# Editing a nanobody against a tetratricopeptide repeat protein

The target is a tetratricopeptide repeat protein from Proteus mirabilis.

Target sequence: VKQDYHNAFLWSQKAAEQGEALAQLRLGNLYYDGQGVKQDYHNAFLWTQKAAEQGEALAQLRLGNLYYDGQGVKQDYHNAFLWFQKAAE

Starting nanobody, numbered sequentially along its chain: QVQLVESGGGLVQAGGSLRLSCVVSGSISSRYIMGWYRQAPGKQRELVAAISSEGVTKYVDSVKGRFTISKDNAKKTVYLQMNSLKPEDTADYFCNLMNRDNLAFRVWGQGTQVTVSS

Co-folded model of the target and the binder:
């Protein structure tokens, strides 16, 4: 189980660094949950932001939640609602 | 399945008031965003106001001070009180519910028409 998560992290990292939006979202989720890598909300924010900027609706929702909860980024309801609006569209 | 039913639209003179209601049928998650959107003919649907499960609100600038979004958790209802209505507020108004933890359960209502005559 731990090895499976670490392999998922390594695969996601490679694809995310190549710019694949779904991989960026997956990498953000792995950092958020601390699966296969030490939990790191700041890195979760950075990778989720990259995917959200590419138009991934699930990443936009997650980014809204990161701003809403102040995880990896200073809490900011204004930005949270902007990203929630994009995810709803 | 969650469904949203809007009501309260109609024809009103400029300067008048209307209160829109959006009733949720079905289960609501503990973490949600509900919002009112509007769409005028030939235009894109735009956010008007939103409220979170915790009561945090957002308004677009064009309605600040005139519109108020509120909720009644017991009735599973979100309201939009619209005061000082202007002809440019004329649109179809739609309620939206988004589960903050599962985008697949994003839901739209069928809309209610608001017409503001000069």
């Amino acid at each position: 189980v731990k090895q499976d998560y670490h392999n998922a992290f390594l695969w996601s990292q490679k694809a995310a660094e190549q710019g694949e939006a779904l991989a960026q979202l997956r990498l953000g989720n792995l950092y958020y949950d601390g699966q296969g890598v030490k939990q790191d909300y700041h890195n979760a924010f950075l990778w989720t932001q990259k995917a959200a900027e590419q138009g991934e609706a699930l990443a936009q929702l997650r980014l809204g939640n990161l701003y809403y909860d102040g995880q990896g980024v200073k809490q900011d309801y204004h930005n949270a609602f902007l990203w929630f609006q994009k995810a709803a569209e | 399945q969650v469904q949203l039913v809007e009501s309260g639209g109609g024809l009103v003179q400029a300067g008048g008031s209307l209160r829109l209601s959006c009733v949720v049928s079905g289960s609501i998650s503990s973490r949600y965003i509900m919002g009112w959107y509007r769409q005028a003919p030939g235009k894109q649907r735009e956010l008007v106001a939103a409220i979170s499960s915790e009561g945090v609100t957002k308004y677009v600038d064009s309605v600040k001070g005139r519109f108020t979004i509120s909720k009644d958790n017991a009735k599973k209802t979100v309201y939009l009180q619209m005061n000082s209505l202007k002809p440019e507020d004329t649109a179809d108004y739609f309620c939206n519910l988004m589960n903050r933890d599962n985008l697949a359960f994003r839901v739209w209502g069928q809309g209610t028409q608001v017409t503001v005559s000069s």

Every structure here is modeled, and every verdict on binding is a prediction from a computed interface score rather than a measurement.

## 1. Binder positions 56 and 100

What happens with isoleucine in place of Val56 and serine in place of Arg100? Val56 touches target Tyr77 and Phe81. Arg100 hydrogen-bonds to target Asn65, lies against Tyr68 and Phe84, and forms a salt bridge with Asp69.

Result: The variant ranks far worse, leaving the starting design as the current lead. No reliable pose emerges. Serine lacks arginine's reach and charge, a plausible cause, though the other edit may contribute.

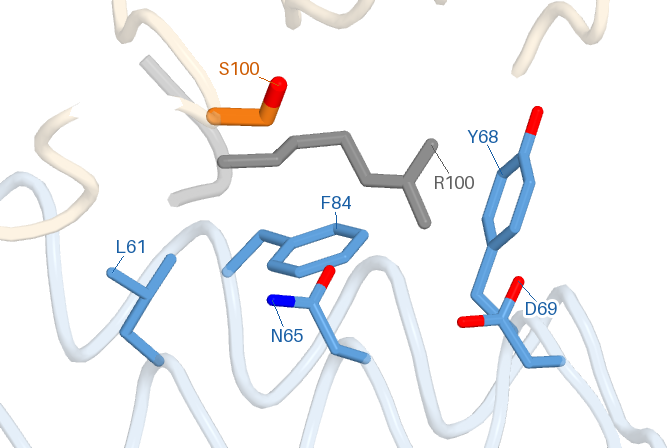
Serine (new, orange) in place of Arg100 (old, gray), overlaid on the earlier pose, with target Asn65, Tyr68, Asp69 and Phe84 in blue. The close-ups each come from a single predicted structure, whose polar contacts are dashed; the text goes by what most predictions agree on, which may be fewer bonds.

## 2. Binder positions 50 and 106

How does the binder fare with isoleucine in place of Ala50 and tryptophan in place of Arg106? Ala50 touches target Phe81, while Arg106 rests on target Ala88 and hydrogen-bonds to the backbone of Ala87 and Ala88.

Result: The ranking is about the same, and neither edit is kept. Ile50 still meets target Phe81. Trp106 covers target Leu61, Phe84, Ala87 and Ala88, but the hydrogen bonds disappear and binder Met98 loses target Leu61 and Ala88. Gains and losses may cancel.

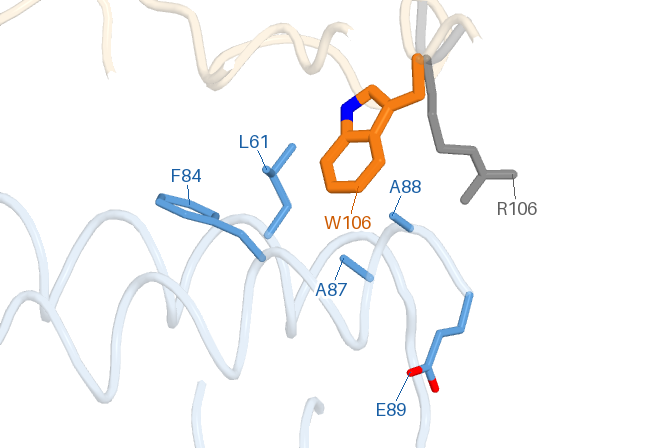
Tryptophan in place of Arg106, with target Leu61, Phe84, Ala87 and Ala88.

## 3. Binder positions 52 and 96

What follows from tyrosine in place of Ser52 and phenylalanine in place of Asn96? Ser52 touches and hydrogen-bonds to target Tyr68, while Asn96 only grazes target Ala88.

Result: The pair is expected to reduce affinity and is dropped. Tyr52 meets target Tyr68, Phe81 and Phe84 and bonds to the Phe81 backbone, while Phe96 has no lasting contact. Binder Leu47 gains target Phe81, but binder Ile33 and Val56 lose it, and Arg100 loses its salt bridge. The tyrosine may crowd its neighbors.

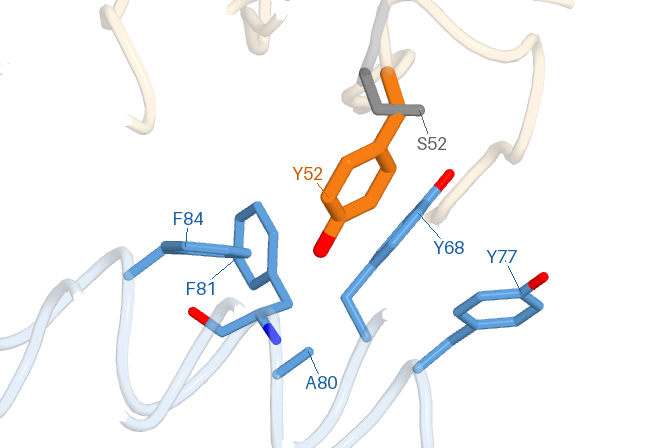
Tyrosine in place of Ser52, with target Tyr68, Phe81 and Phe84.

## 4. Binder positions 33 and 52

What if tyrosine in place of Ser52 comes with leucine in place of Ile33? The serine bonds to target Tyr68, and the isoleucine sits against target Phe81 and Phe84.

Result: This variant is inferior by the score and is set aside. Its pose is too uncertain to read, but the shared tyrosine suggests that position 52 has little room.

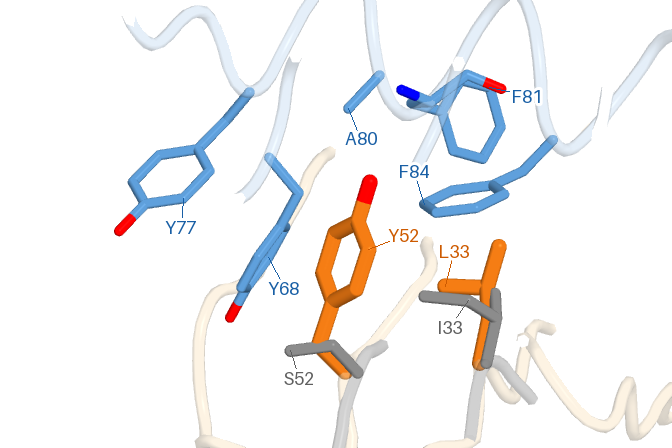
Tyrosine in place of Ser52 and leucine in place of Ile33, with target Tyr68, Phe81 and Phe84.

## 5. Binder positions 33 and 106

What comes of valine in place of Ile33 and asparagine in place of Arg106? Ile33 touches target Phe81 and Phe84, and Arg106 bonds to the target backbone at Ala87 and Ala88.

Result: The variant ranks better and becomes the current lead. Val33 retains both phenylalanines, and Asn106 touches target Ala88 and bonds to its backbone. Binder Lys58 loses a hydrogen bond to target His78. Shorter side chains may do similar work with less flexibility to give up, but the contacts do not clearly explain the gain.

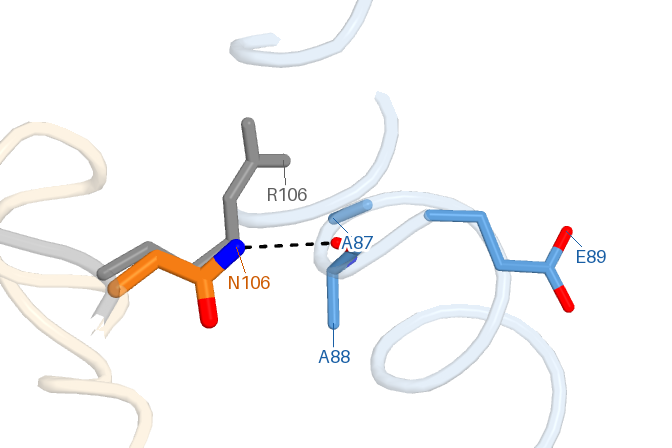
Asparagine in place of Arg106, with target Ala87, Ala88 and Glu89.

## 6. Binder positions 100 and 106

What is the effect of tryptophan in place of Arg100 and tyrosine in place of Asn106? Arg100 engages target Asn65, Tyr68, Asp69 and Phe84, while Asn106 bonds to target Ala88.

Result: Predicted affinity falls sharply, and the current lead stands. Trp100 touches target Asn65, Tyr68 and Phe84 without the hydrogen bonds or salt bridge. Tyr106 moves to target Ala57, and binder Leu103 loses target Ala57 and Leu58. Aromatic bulk seems a poor substitute for these polar bonds.

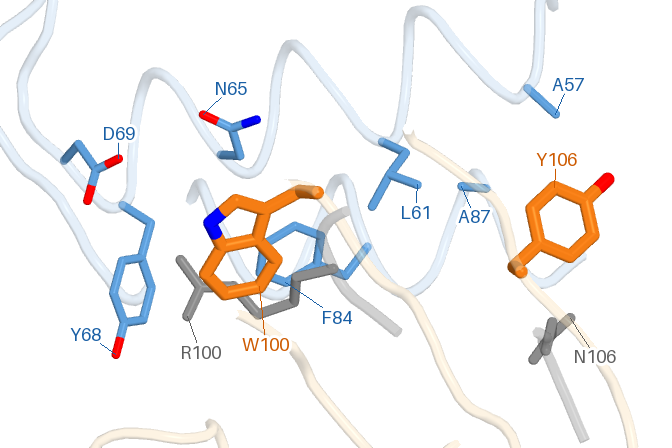
Tryptophan in place of Arg100 and tyrosine in place of Asn106, with target Ala57, Asn65, Tyr68, Asp69 and Phe84.

## 7. Binder positions 98 and 99

What about leucine in place of Met98 and aspartate in place of Asn99? Met98 contacts target Leu61, Phe84, Ala87 and Ala88, whereas Asn99 just brushes target Leu61.

Result: The edits are expected to enhance affinity, and both are carried forward. Leu98 keeps target Leu61 and Phe84, and Asp99 stays peripheral. Binder Tyr37 gains target Gln85, and binder Arg100 settles against target Asn65, which loses a hydrogen bond from binder Arg31. The less flexible leucine may suit this nonpolar patch, though neither edit is tested alone.

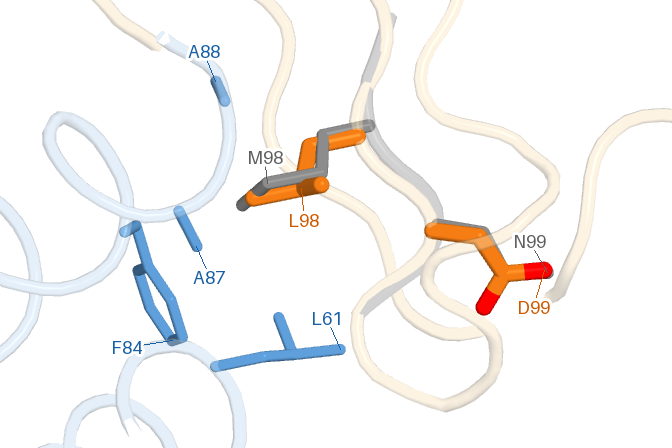
Leucine in place of Met98 and aspartate in place of Asn99, with target Leu61, Phe84, Ala87 and Ala88.

## 8. Binder positions 31 and 96

How do tyrosine in place of Arg31 and threonine in place of Asn96 perform? Arg31 forms a salt bridge with target Asp69, and Asn96 skims target Ala88.

Result: Far inferior by the score, the variant is discarded. It cannot be placed reliably on the target. Losing a positive charge beside target Asp69 is one possible reason.

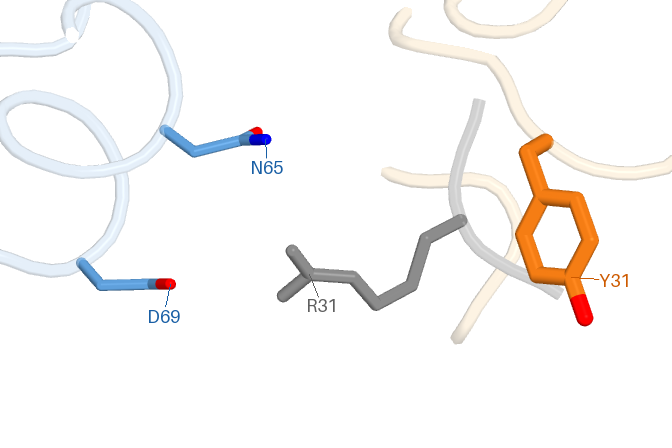
Tyrosine in place of Arg31, with target Asn65 and Asp69.

## 9. Binder positions 58 and 99

What happens with arginine in place of Lys58 and threonine in place of Asp99? Lys58 lies against target Phe81, and Asp99 scarcely reaches target Leu61.

Result: The pair ranks far worse and is not kept. Arginine preserves lysine's charge and threonine removes a negative one, but without a dependable pose the cause remains unclear.

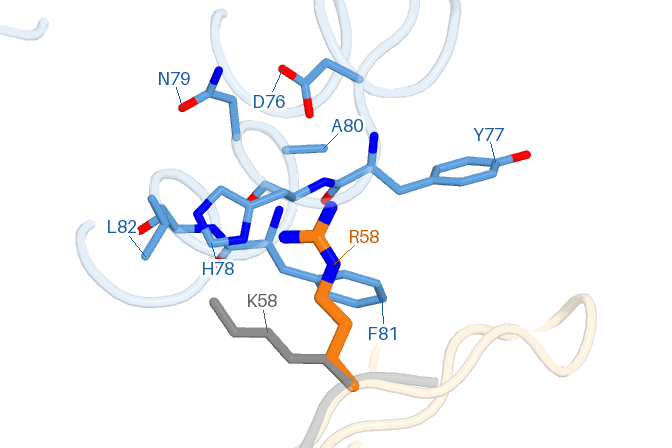
Arginine in place of Lys58, overlaid on the earlier pose, with target Tyr77, His78, Phe81 and Leu82.

## 10. Binder positions 54 and 103

What follows from glycine in place of Glu54 and histidine in place of Leu103? Glu54 touches and hydrogen-bonds to target Tyr68. Leu103 nestles among target Ala57, Leu58 and Leu61.

Result: These edits are expected to reduce affinity greatly, so the current lead stays. Neither new residue holds a contact, and the binder shifts. Glycine has no side chain to bond with, and polar histidine probably suits the greasy patch poorly. Either could be responsible.

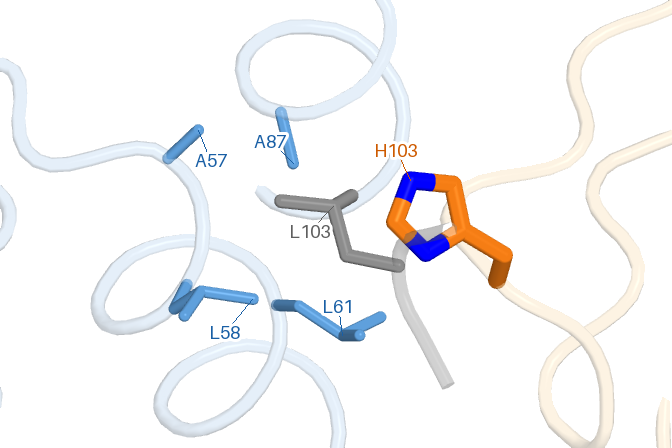
Histidine in place of Leu103, with target Ala57, Leu58, Leu61 and Ala87.

## 11. Binder positions 29 and 58

How does the binder fare with proline in place of Ser29 and histidine in place of Lys58? Ser29 has no consistent target contact, while Lys58 touches target Phe81.

Result: The variant is superior by the score and becomes the current lead. His58 lies against target His78 and Phe81, although binder Tyr37 leaves target Gln85 and binder Asn106 keeps only its hydrogen bond. A ring may suit these aromatic neighbors. Pro29 stays off the target but could help by stiffening its loop.

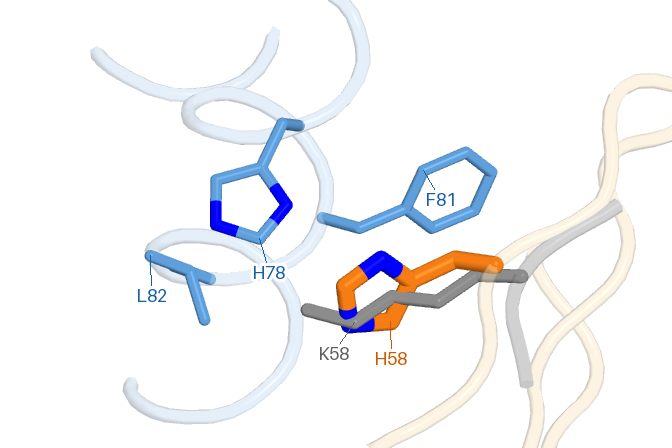
Histidine in place of Lys58, with target His78, Phe81 and Leu82.

## 12. Binder positions 52 and 106

What comes of arginine in place of Ser52 and leucine in place of Asn106? Ser52 hydrogen-bonds to target Tyr68, and Asn106 to the backbone of target Ala88.

Result: The ranking is far worse, and both edits are dropped. No trustworthy pose is found. Arginine may be too large here, and leucine's side chain cannot form a hydrogen bond.

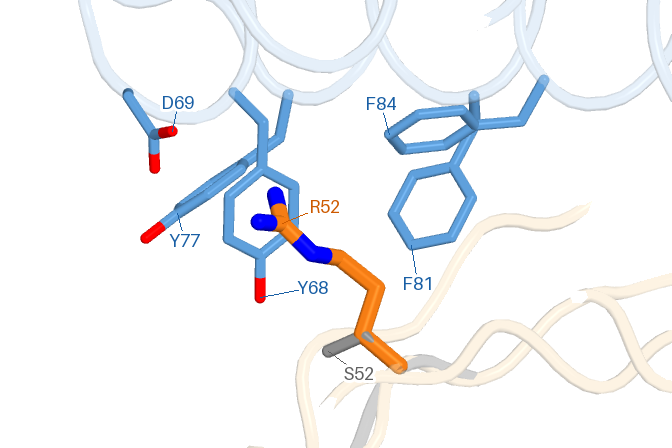
Arginine in place of Ser52, overlaid on the earlier pose, with target Tyr68, Asp69 and Phe81.

## 13. Binder positions 96 and 100

What is the effect of lysine in place of Asn96 and threonine in place of Arg100? Asn96 grazes target Ala88, while Arg100 spans target Asn65, Tyr68, Asp69 and Phe84.

Result: A large loss of affinity is predicted, and the current lead holds. Lys96 remains marginal. Thr100 keeps only its backbone bond to target Asn65 and contact with Phe84. Binder Leu103 and Trp108 lose target Leu61 and Ala88, respectively. The missing arginine is the likeliest cause.

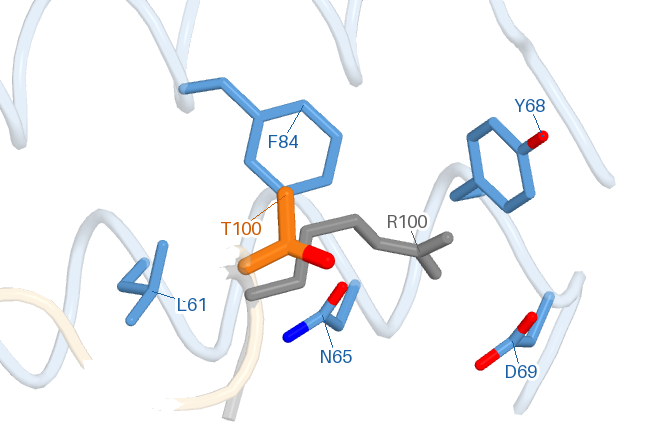
Threonine in place of Arg100, with target Asn65, Tyr68, Asp69 and Phe84.

## 14. Binder positions 33 and 58

What about isoleucine in place of Val33 and phenylalanine in place of His58? Val33 touches target Phe81 and Phe84, and His58 touches target His78 and Phe81.

Result: The variant is roughly level with the current lead and is not adopted. Both residues keep those contacts, Phe58 adds target Leu82, and binder Asn106 rests on target Ala88 again. Similar shapes appear to be tolerated, and extra contact need not improve the ranking.

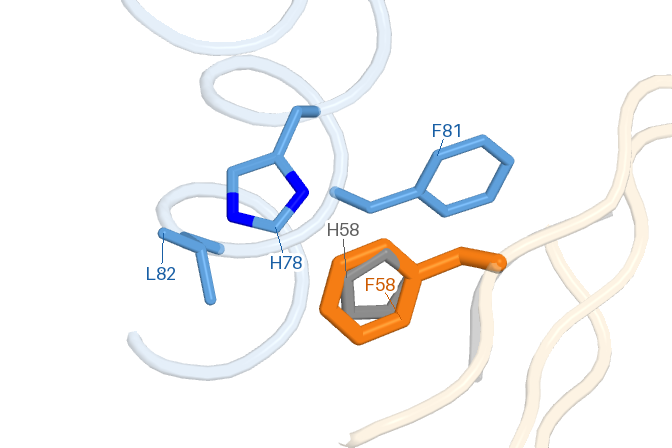
Phenylalanine in place of His58, with target His78, Phe81 and Leu82.

## 15. Binder positions 51 and 100

How do arginine in place of Ile51 and proline in place of Arg100 perform? Ile51 hardly meets target Phe81, while Arg100 engages target Asn65, Tyr68, Asp69 and Phe84.

Result: The pair is far inferior by the score and is discarded. Arg51 finds no stable partner on the target. Pro100 retains only target Phe84 and a backbone bond to Asn65. Binder Arg31 bonds to target Asn65 but leaves Asp69. Losing both salt bridges probably matters.

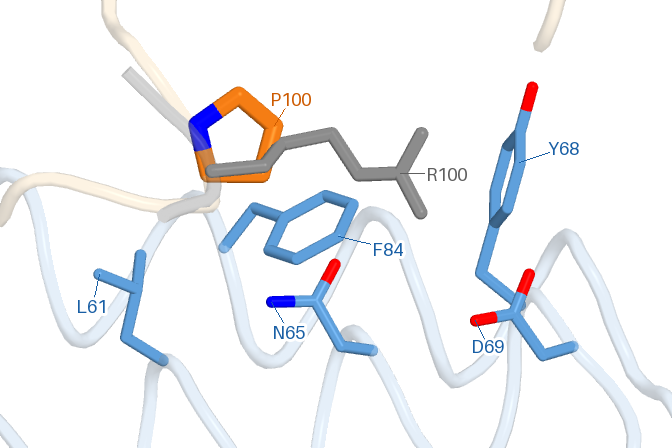
Proline in place of Arg100, with target Asn65, Tyr68, Asp69 and Phe84.

## 16. Binder positions 52 and 99

What happens with aspartate in place of Ser52 and serine in place of Asp99? Ser52 touches and bonds to target Tyr68, and Asp99 brushes target Leu61.

Result: The variant ranks worse and is not kept. Asp52 preserves the bond and adds target Phe81. However, binder Glu54 loses its bond to target Tyr68, binder Arg31 its salt bridge, and binder Leu103 its contact with target Leu61. A negative charge near Glu54 may unsettle the polar network.

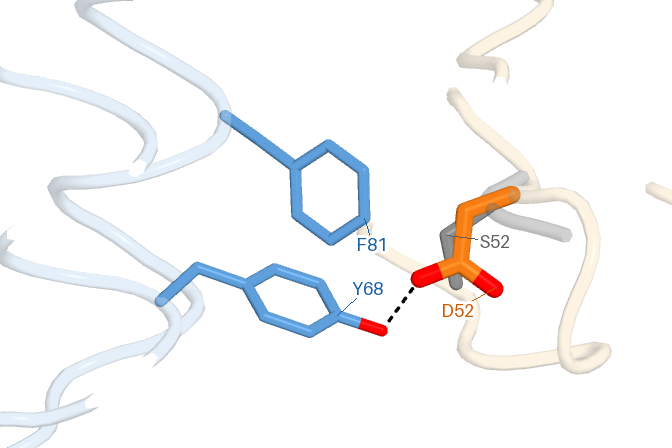
Aspartate in place of Ser52, with target Tyr68 and Phe81.

## The final design

Variant 11 is the best overall and ranks far better than the start, with a confidently modeled interface. It carries Pro29, Val33, His58, Leu98, Asp99 and Asn106, accumulated from variants 5, 7 and 11.

Final sequence: QVQLVESGGGLVQAGGSLRLSCVVSGSIPSRYVMGWYRQAPGKQRELVAAISSEGVTHYVDSVKGRFTISKDNAKKTVYLQMNSLKPEDTADYFCNLLDRDNLAFNVWGQGTQVTVSS

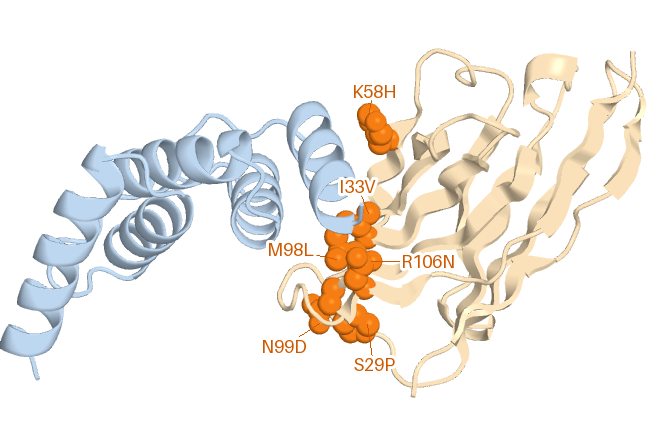
The final complex, with the target pale blue, the binder pale orange and side chains that differ from the start as orange spheres.

## What this target wants from a binder

Because the edits come in pairs, preferences at single positions are inferences. The predictions most consistently favor arginine at binder position 100, long enough to lie along target Tyr68 and Phe84 while bonding to Asn65 and Asp69. They also favor binder Arg31 as a second partner for target Asp69, and a small, neutral Ser52 alongside Glu54 to hydrogen-bond with target Tyr68.

Around these polar contacts, the predictions favor modest nonpolar side chains: valine or isoleucine at 33 against target Phe81 and Phe84, and leucines at 98 and 103 on the patch around target Leu61. Histidine or phenylalanine at 58 suits target His78 and Phe81, and asparagine at 106 suffices to reach the backbone of target Ala88. Binder Leu47, Ala50, Val56 and Trp108 complete the surface.

The predictions argue against replacing Arg31 or Arg100, adding bulk or charge at 52, or giving up Glu54 and Leu103 together. A larger side chain tends to bring no predicted benefit when it displaces the contacts of its neighbors.